# Designing a minibinder against a Vibrio repressor of flagellae

The target is the repressor of flagellae from Vibrio scophthalmi, or possibly one domain of it.

Target sequence: MNLGENIKLKRELLGISRAELIDRSGVSTAQMSRIERGEQKNPNLETLVAIATALNTSIDEIVFGEESASSSYLGKVIESLPDGKKAFIKELVKLTVMSSSSEELDRNLKQ

Starting binder: SSPYDIVESIFKNLLDRSQRIVRRMAKDPKNRRSSRRRMRRIYEFEIDIFALIARMDEEARQQ

The starting design has 63 residues and lays two helices against the target. From the first, Val7, Ile10, Phe11 and Leu14 meet a hydrophobic surface that includes the target's Val63, Leu74, Val77 and Leu92. From the second, Phe45, Ile49 and Leu52 cover the target's Val77, Leu81 and Phe88.

All structures and outcomes here come from computation, and no experiment has tested whether these designs bind. Each candidate adds binder mutations to the best design so far, called the parent, and is compared with it.

## S9E and F45I

The binder's Ser9 hydrogen-bonds to the target's Asn42, while Phe45 rests against its Lys85, Phe88, Ile89 and Leu92. What happens with glutamate and isoleucine in their places?

Result: The candidate ranks far worse, with no reliable placement on the target, and the parent stays. Isoleucine may be too small to replace the ring, though S9E could also be responsible.

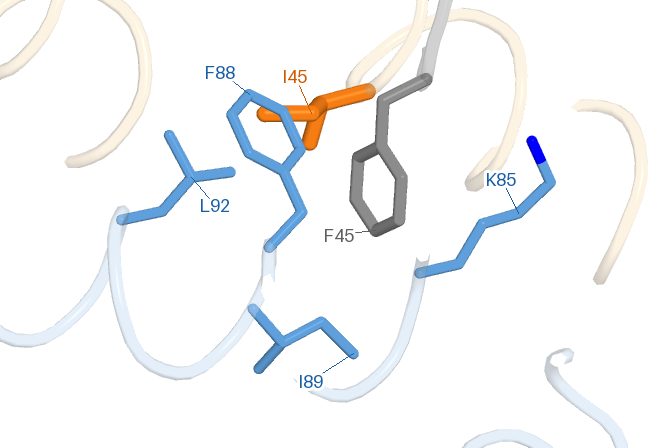
F45I is overlaid on the parent's pose near Lys85, Phe88, Ile89 and Leu92, with the old side chain gray, the new one orange and target residues blue. Only one of the repeated predictions is pictured each time, with dashes for its possible hydrogen bonds; the text follows the consensus of the predictions, so the two can differ.

## L52E

Leu52, on the second helix, touches the target's Val77, Ser80 and Leu81. How does glutamate fare here?

Result: The calculation strongly disfavors it and finds no convincing pose, so Leu52 remains. The likely reason is the cost of pressing a charge against hydrophobic side chains, with no partner to replace the water it gives up.

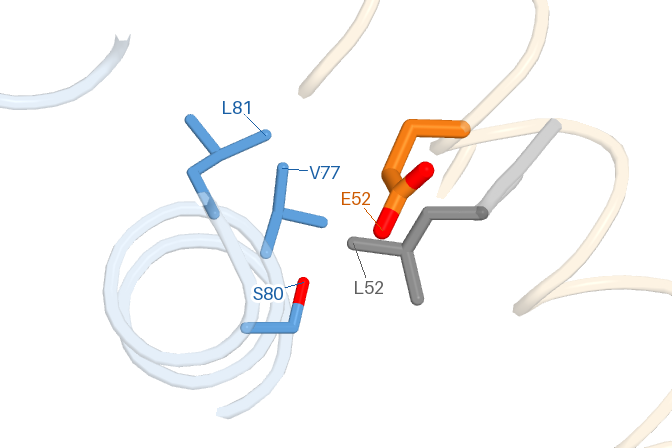
L52E is shown with the target's Val77, Ser80 and Leu81.

## D28N, P29A and K30R

These binder residues lie where the loop enters the second helix, and none has a lasting target contact. Does changing them matter?

Result: The candidate is far inferior by the score, cannot be placed confidently and is dropped. Contacts do not explain this. Aspartate and proline often help start a helix, so the binder's own shape may suffer.

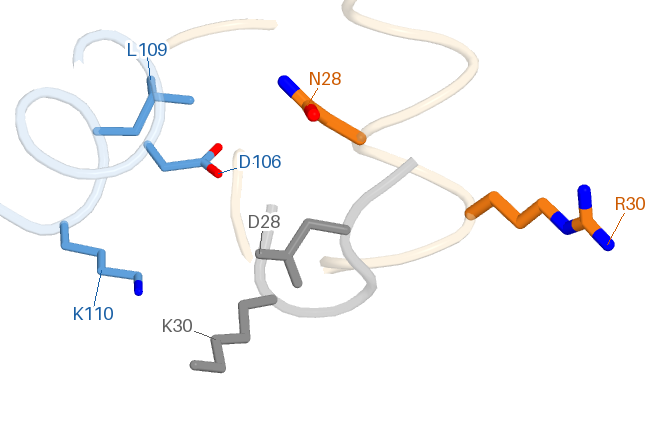
K30R and D28N are overlaid on the parent's pose near the target's Asp106, Leu109 and Lys110.

## I10L

Ile10, on the first helix, lies against the target's Val63. What does leucine, the same size but differently branched, do here?

Result: It ranks better, and this candidate becomes the parent. Leu10 meets the target's Leu48, and the binder's Pro3 gains the target's Phe64. Some contacts disappear, including the salt bridge from the binder's Arg38 to the target's Glu91. Branching farther from the backbone probably suits this hydrophobic recess.

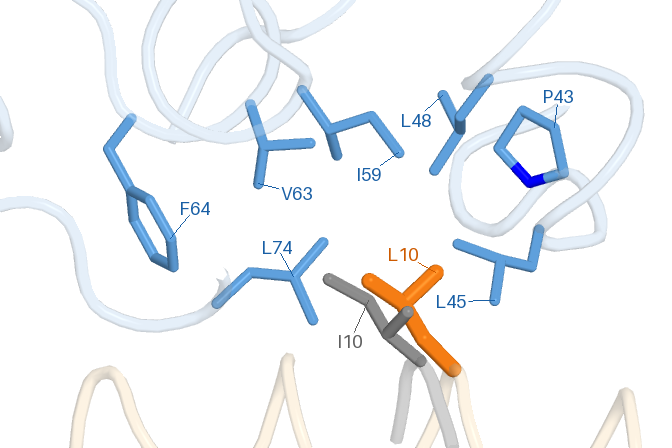
I10L is shown among the target's Leu45, Leu48, Val63 and Phe64.

## V7I and M56I

The binder's Val7 touches the target's Tyr73, Leu74 and Val77, and Met56 touches its Lys76 and Val77. How do two isoleucines compare?

Result: The calculation favors the pair, and both carry forward. Ile7 trades the target's Val77 for Phe64, while Ile56 keeps methionine's partners. The extra carbon at position 7 may fill space beside the aromatic rings, but neither mutation is tested alone.

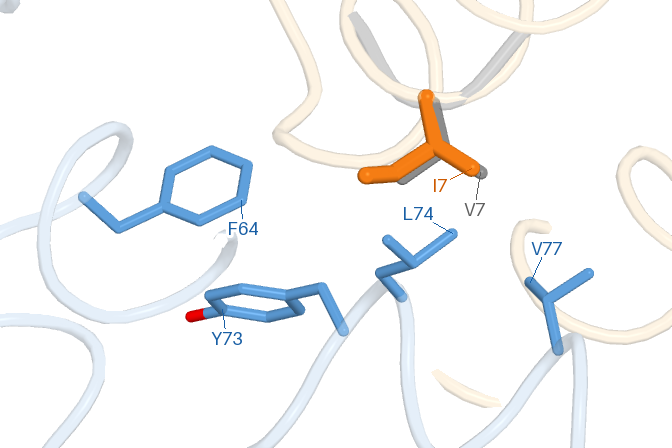
V7I is shown with the target's Phe64, Tyr73, Leu74 and Val77.

## E44D and L52E

The binder's Glu44 has no regular partner on the target, whereas Leu52 still covers the target's Val77, Ser80 and Leu81. What follows from shortening one and charging the other?

Result: With no dependable pose, the candidate ranks far worse and is set aside. L52E alone has the same effect in the earlier parent, so it is the likely cause, and little can be learned about E44D.

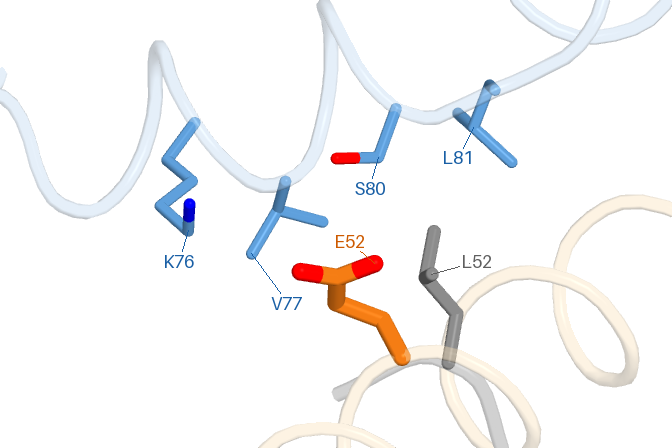
L52E is overlaid on the parent's pose beside the target's Lys76, Val77, Ser80 and Leu81.

## R41K and I49V

The binder's Arg41 leans on the target's Phe88 and forms a salt bridge with its Glu91. Ile49 touches the target's Leu81. Are two conservative substitutions interchangeable with the originals?

Result: By the score the candidate is much inferior, and the parent stands. Lys41 keeps Phe88 but loses the bridge, Val49 has no consistent contact, and the binder shifts. Both side chains are smaller, so reach may matter as much as chemical class.

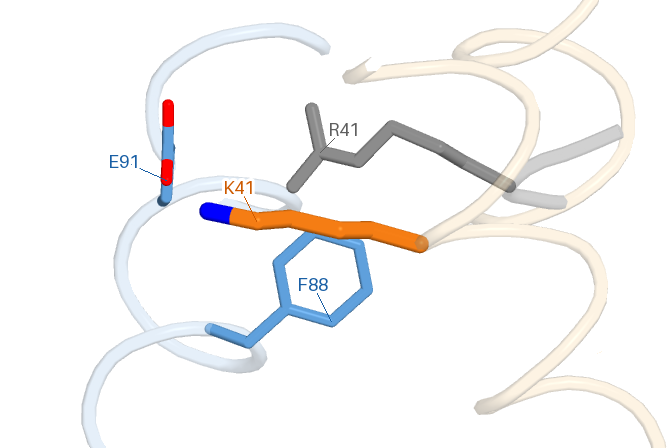
R41K is shown with the target's Phe88 and Glu91.

## M25R, R38I and A60E

The binder's Met25 touches the target's Leu105 and Leu109, Arg38 only grazes its Leu95 and Leu109, and Ala60 has no stable contact. How does this redistribution of charge fare?

Result: The candidate ranks better and takes over as parent. Glu60 forms a salt bridge with the target's Lys76, while Arg25 and Ile38 make no lasting contacts and packing on the target's Leu105 and Leu109 is lost. The new charge pair is a plausible benefit, although the three effects cannot be separated.

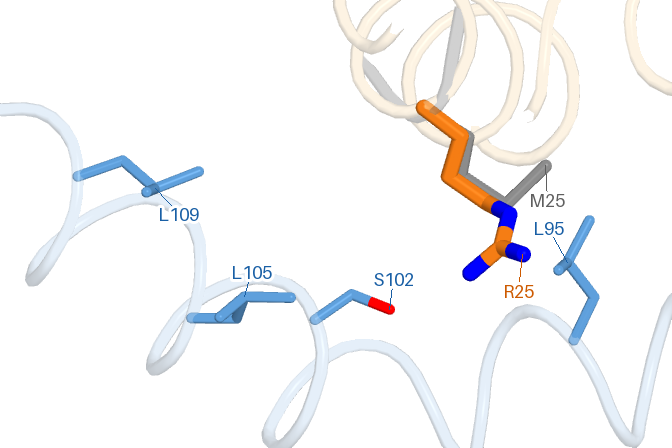
M25R is shown near the target's Leu95, Ser102, Leu105 and Leu109.

## Y4L, L15F and D48Q

The binder's Tyr4 rests on the target's Tyr73 and Val77, Leu15 brushes its Leu92, and Asp48 pairs with its Lys85. What comes of removing one ring, adding another and neutralizing a charge?

Result: The calculation heavily disfavors the combination, which has no trustworthy pose and is discarded. Glutamine cannot form a salt bridge and leucine offers less flat surface than tyrosine. Either change could hurt, as could crowding by Phe15.

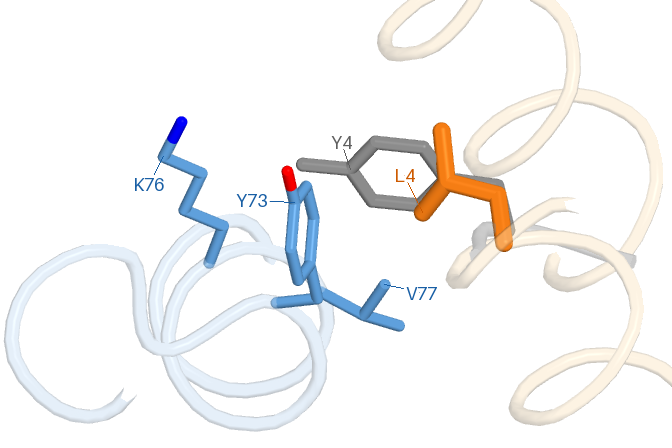
Y4L is shown with the target's Tyr73, Lys76 and Val77.

## P3Y, L14I and R17Y

On the first helix, Pro3 meets the target's Phe64 and Tyr73, and Leu14 meets its Leu92 and Val93. Arg17 touches the target's Asn44 and Thr96 and bridges to its Glu46. How do two tyrosines and an isoleucine compare?

Result: They rank far worse, leaving the placement uncertain and the parent unchanged. Tyr17 cannot supply the positive charge that complements the target's Glu46, though altered shapes at the other positions may matter as much.

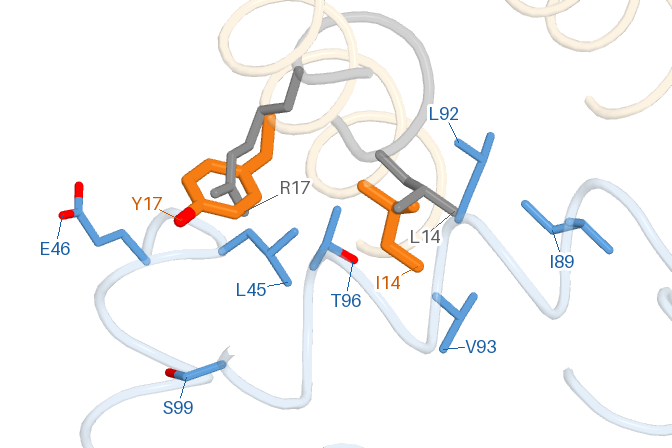
R17Y and L14I are shown near the target's Glu46, Leu92, Val93 and Thr96.

## D5E and F50M

Neither Asp5 nor Phe50 of the binder contacts the target consistently. Do glutamate and methionine change the ranking?

Result: The candidate ranks about level with the parent, which is retained. Both new residues stay off the interface, probably explaining the tolerance. Elsewhere, the binder's Phe11 gains the target's Val77, and Ile56 loses the target's Lys76.

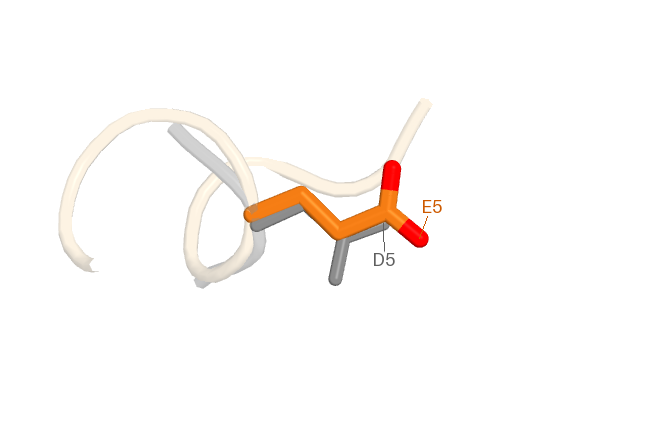
D5E is shown with no target residue close enough to draw.

## I7R and F11W

The binder's Ile7 sits against the target's Phe64, Tyr73 and Leu74, and Phe11 against its Leu74 and Ile89. What do two larger side chains do here?

Result: This candidate is far inferior by the score, lacks a credible pose and goes no further. Arginine brings charge into a hydrophobic patch and tryptophan may overfill it, so either could be the cause.

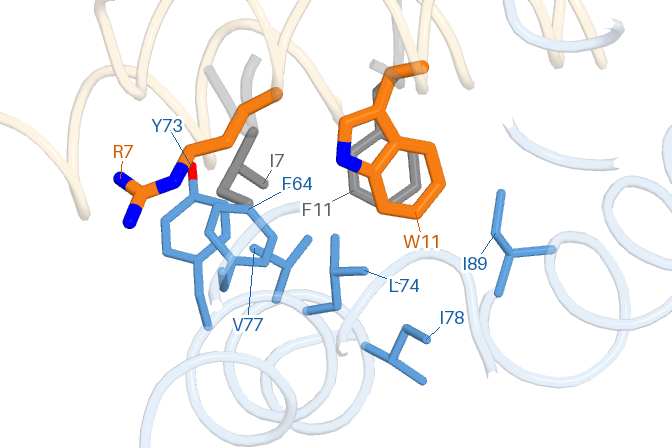
F11W and I7R are shown among the target's Phe64, Tyr73, Leu74 and Ile89.

## D5E

The binder's Asp5 has no regular target partner. What does glutamate do on its own?

Result: The calculation has essentially no preference, so Asp5 stays. Glu5 also makes no lasting contact, and the same charge on a slightly longer side chain seems to matter little here.

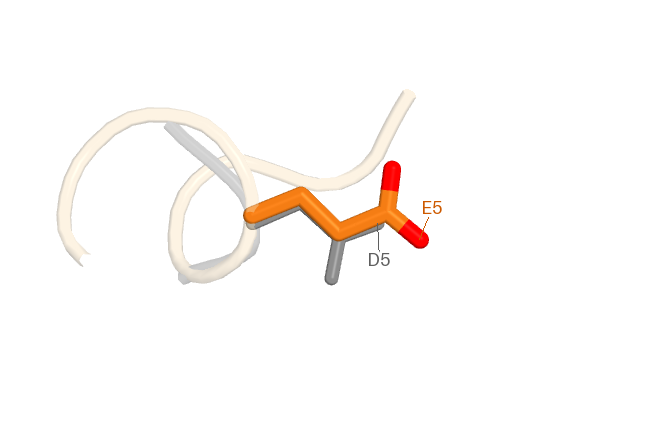
D5E is shown alone, with no target residue near enough to appear.

## L15M, R24F and F45L

The binder's Leu15 skims the target's Leu92, Arg24 forms a salt bridge with its Glu103, and Phe45 touches its Lys85, Phe88 and Ile89. How does this more hydrophobic set fare?

Result: It ranks much worse and is not kept. Met15 settles against Leu92 and Leu45 of the binder retains phenylalanine's partners, but Phe24 has no steady contact. The binder shifts, and its Arg41 loses the target's Glu91. Lost charge pairs may be responsible, or position 45 may need a ring.

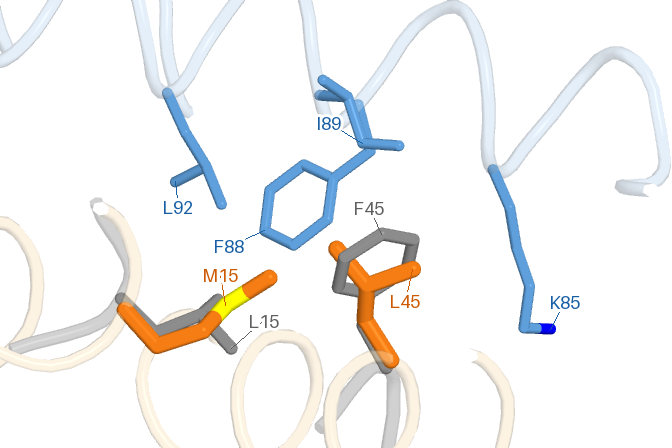
F45L and L15M are shown with the target's Lys85, Phe88, Ile89 and Leu92.

## P3I, Y4L and I53Y

The binder's Pro3 touches the target's Phe64 and Tyr73, Tyr4 its Tyr73 and Val77, and Ile53 its Val77. What happens when all three neighbors of this patch change?

Result: The candidate is strongly disfavored by the calculation, with no reliable pose, and the parent holds. Both candidates containing Y4L fall sharply, suggesting that the ring matters, but each carries other mutations.

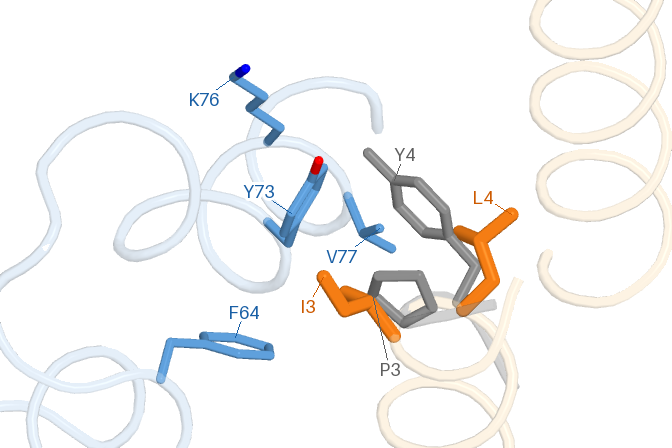
P3I and Y4L are shown beside the target's Phe64, Tyr73, Lys76 and Val77.

## I7L, F11L and E60Q

The binder's Ile7 and Phe11 flank the target's Leu74, also reaching its Phe64 and Ile89 respectively, while Glu60 pairs with its Lys76. How do two leucines and a glutamine compare?

Result: They rank far worse, yield no confident placement and are dropped. The hydrophobic patch may require particular shapes, though removing the salt bridge is another possible cause.

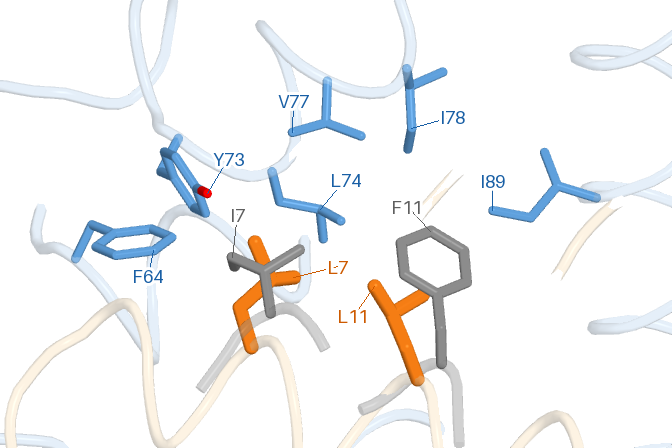
I7L and F11L are shown with the target's Phe64, Tyr73, Leu74 and Ile89.

## I7M and R41A

The binder's Ile7 contacts the target's Phe64, Tyr73 and Leu74, and Arg41 contacts its Phe88 and Glu91. What do methionine and alanine bring?

Result: The score puts this candidate far below the parent, which stays. Met7 exchanges the target's Phe64 for Val77, and Ala41 still touches Phe88 but cannot bridge to Glu91. As with R41K, losing that bridge accompanies a large drop, although neither candidate isolates it.

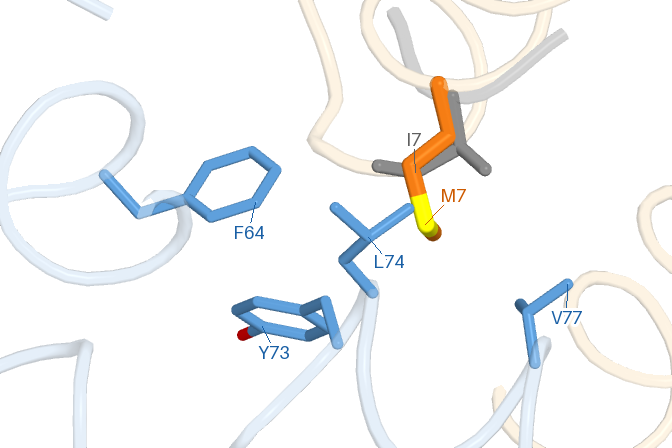
I7M is shown with the target's Phe64, Tyr73, Leu74 and Val77.

## The final design

The best design carries V7I, I10L, M25R, R38I, M56I and A60E. It ranks far better than the start, and its interface is predicted with confidence.

Final binder: SSPYDIIESLFKNLLDRSQRIVRRRAKDPKNRRSSRRIMRRIYEFEIDIFALIARIDEEERQQ

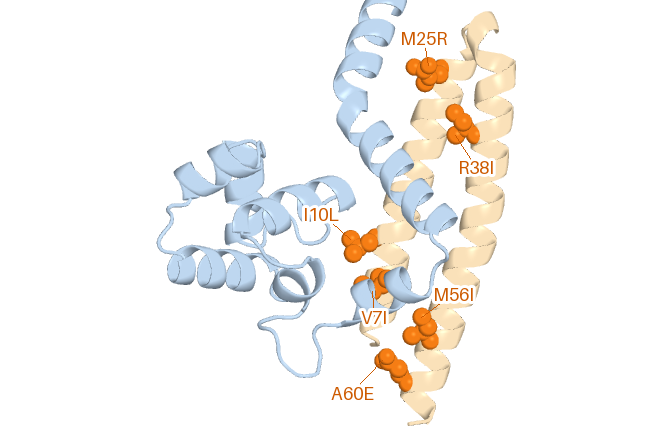
The final complex shows the target in pale blue and the binder in pale orange, with side chains that differ from the start as orange spheres.

## What this target wants

The predictions favor closely fitted hydrophobic side chains along both binder helices. The firmest evidence, from single mutations, supports leucine at position 10 against the target's Leu48, and leucine over glutamate at position 52 beside its Ser80 and Leu81.

Combined mutations suggest isoleucine at binder position 7 against the target's Phe64, Tyr73 and Leu74, and aromatic rings at positions 4, 11 and 45, facing its Tyr73, Leu74 and Phe88 respectively. The binder's Pro3, Leu14, Ile21, Ile42, Ile49, Ile53 and Ile56 extend the modelled packing.

Around this core, the favored design pairs its Arg17, Arg24 and Arg41 with the target's Glu46, Glu103 and Glu91, and its Asp48 and Glu60 with the target's Lys85 and Lys76. Binder positions 5 and 50 tolerate the substitutions tried.

The predictions discourage putting charge on the hydrophobic face and, less certainly, resizing its aromatic residues, removing those salt bridges or altering the turn at binder positions 28 to 30. Even a substitution that looks conservative deserves a check for shape and reach.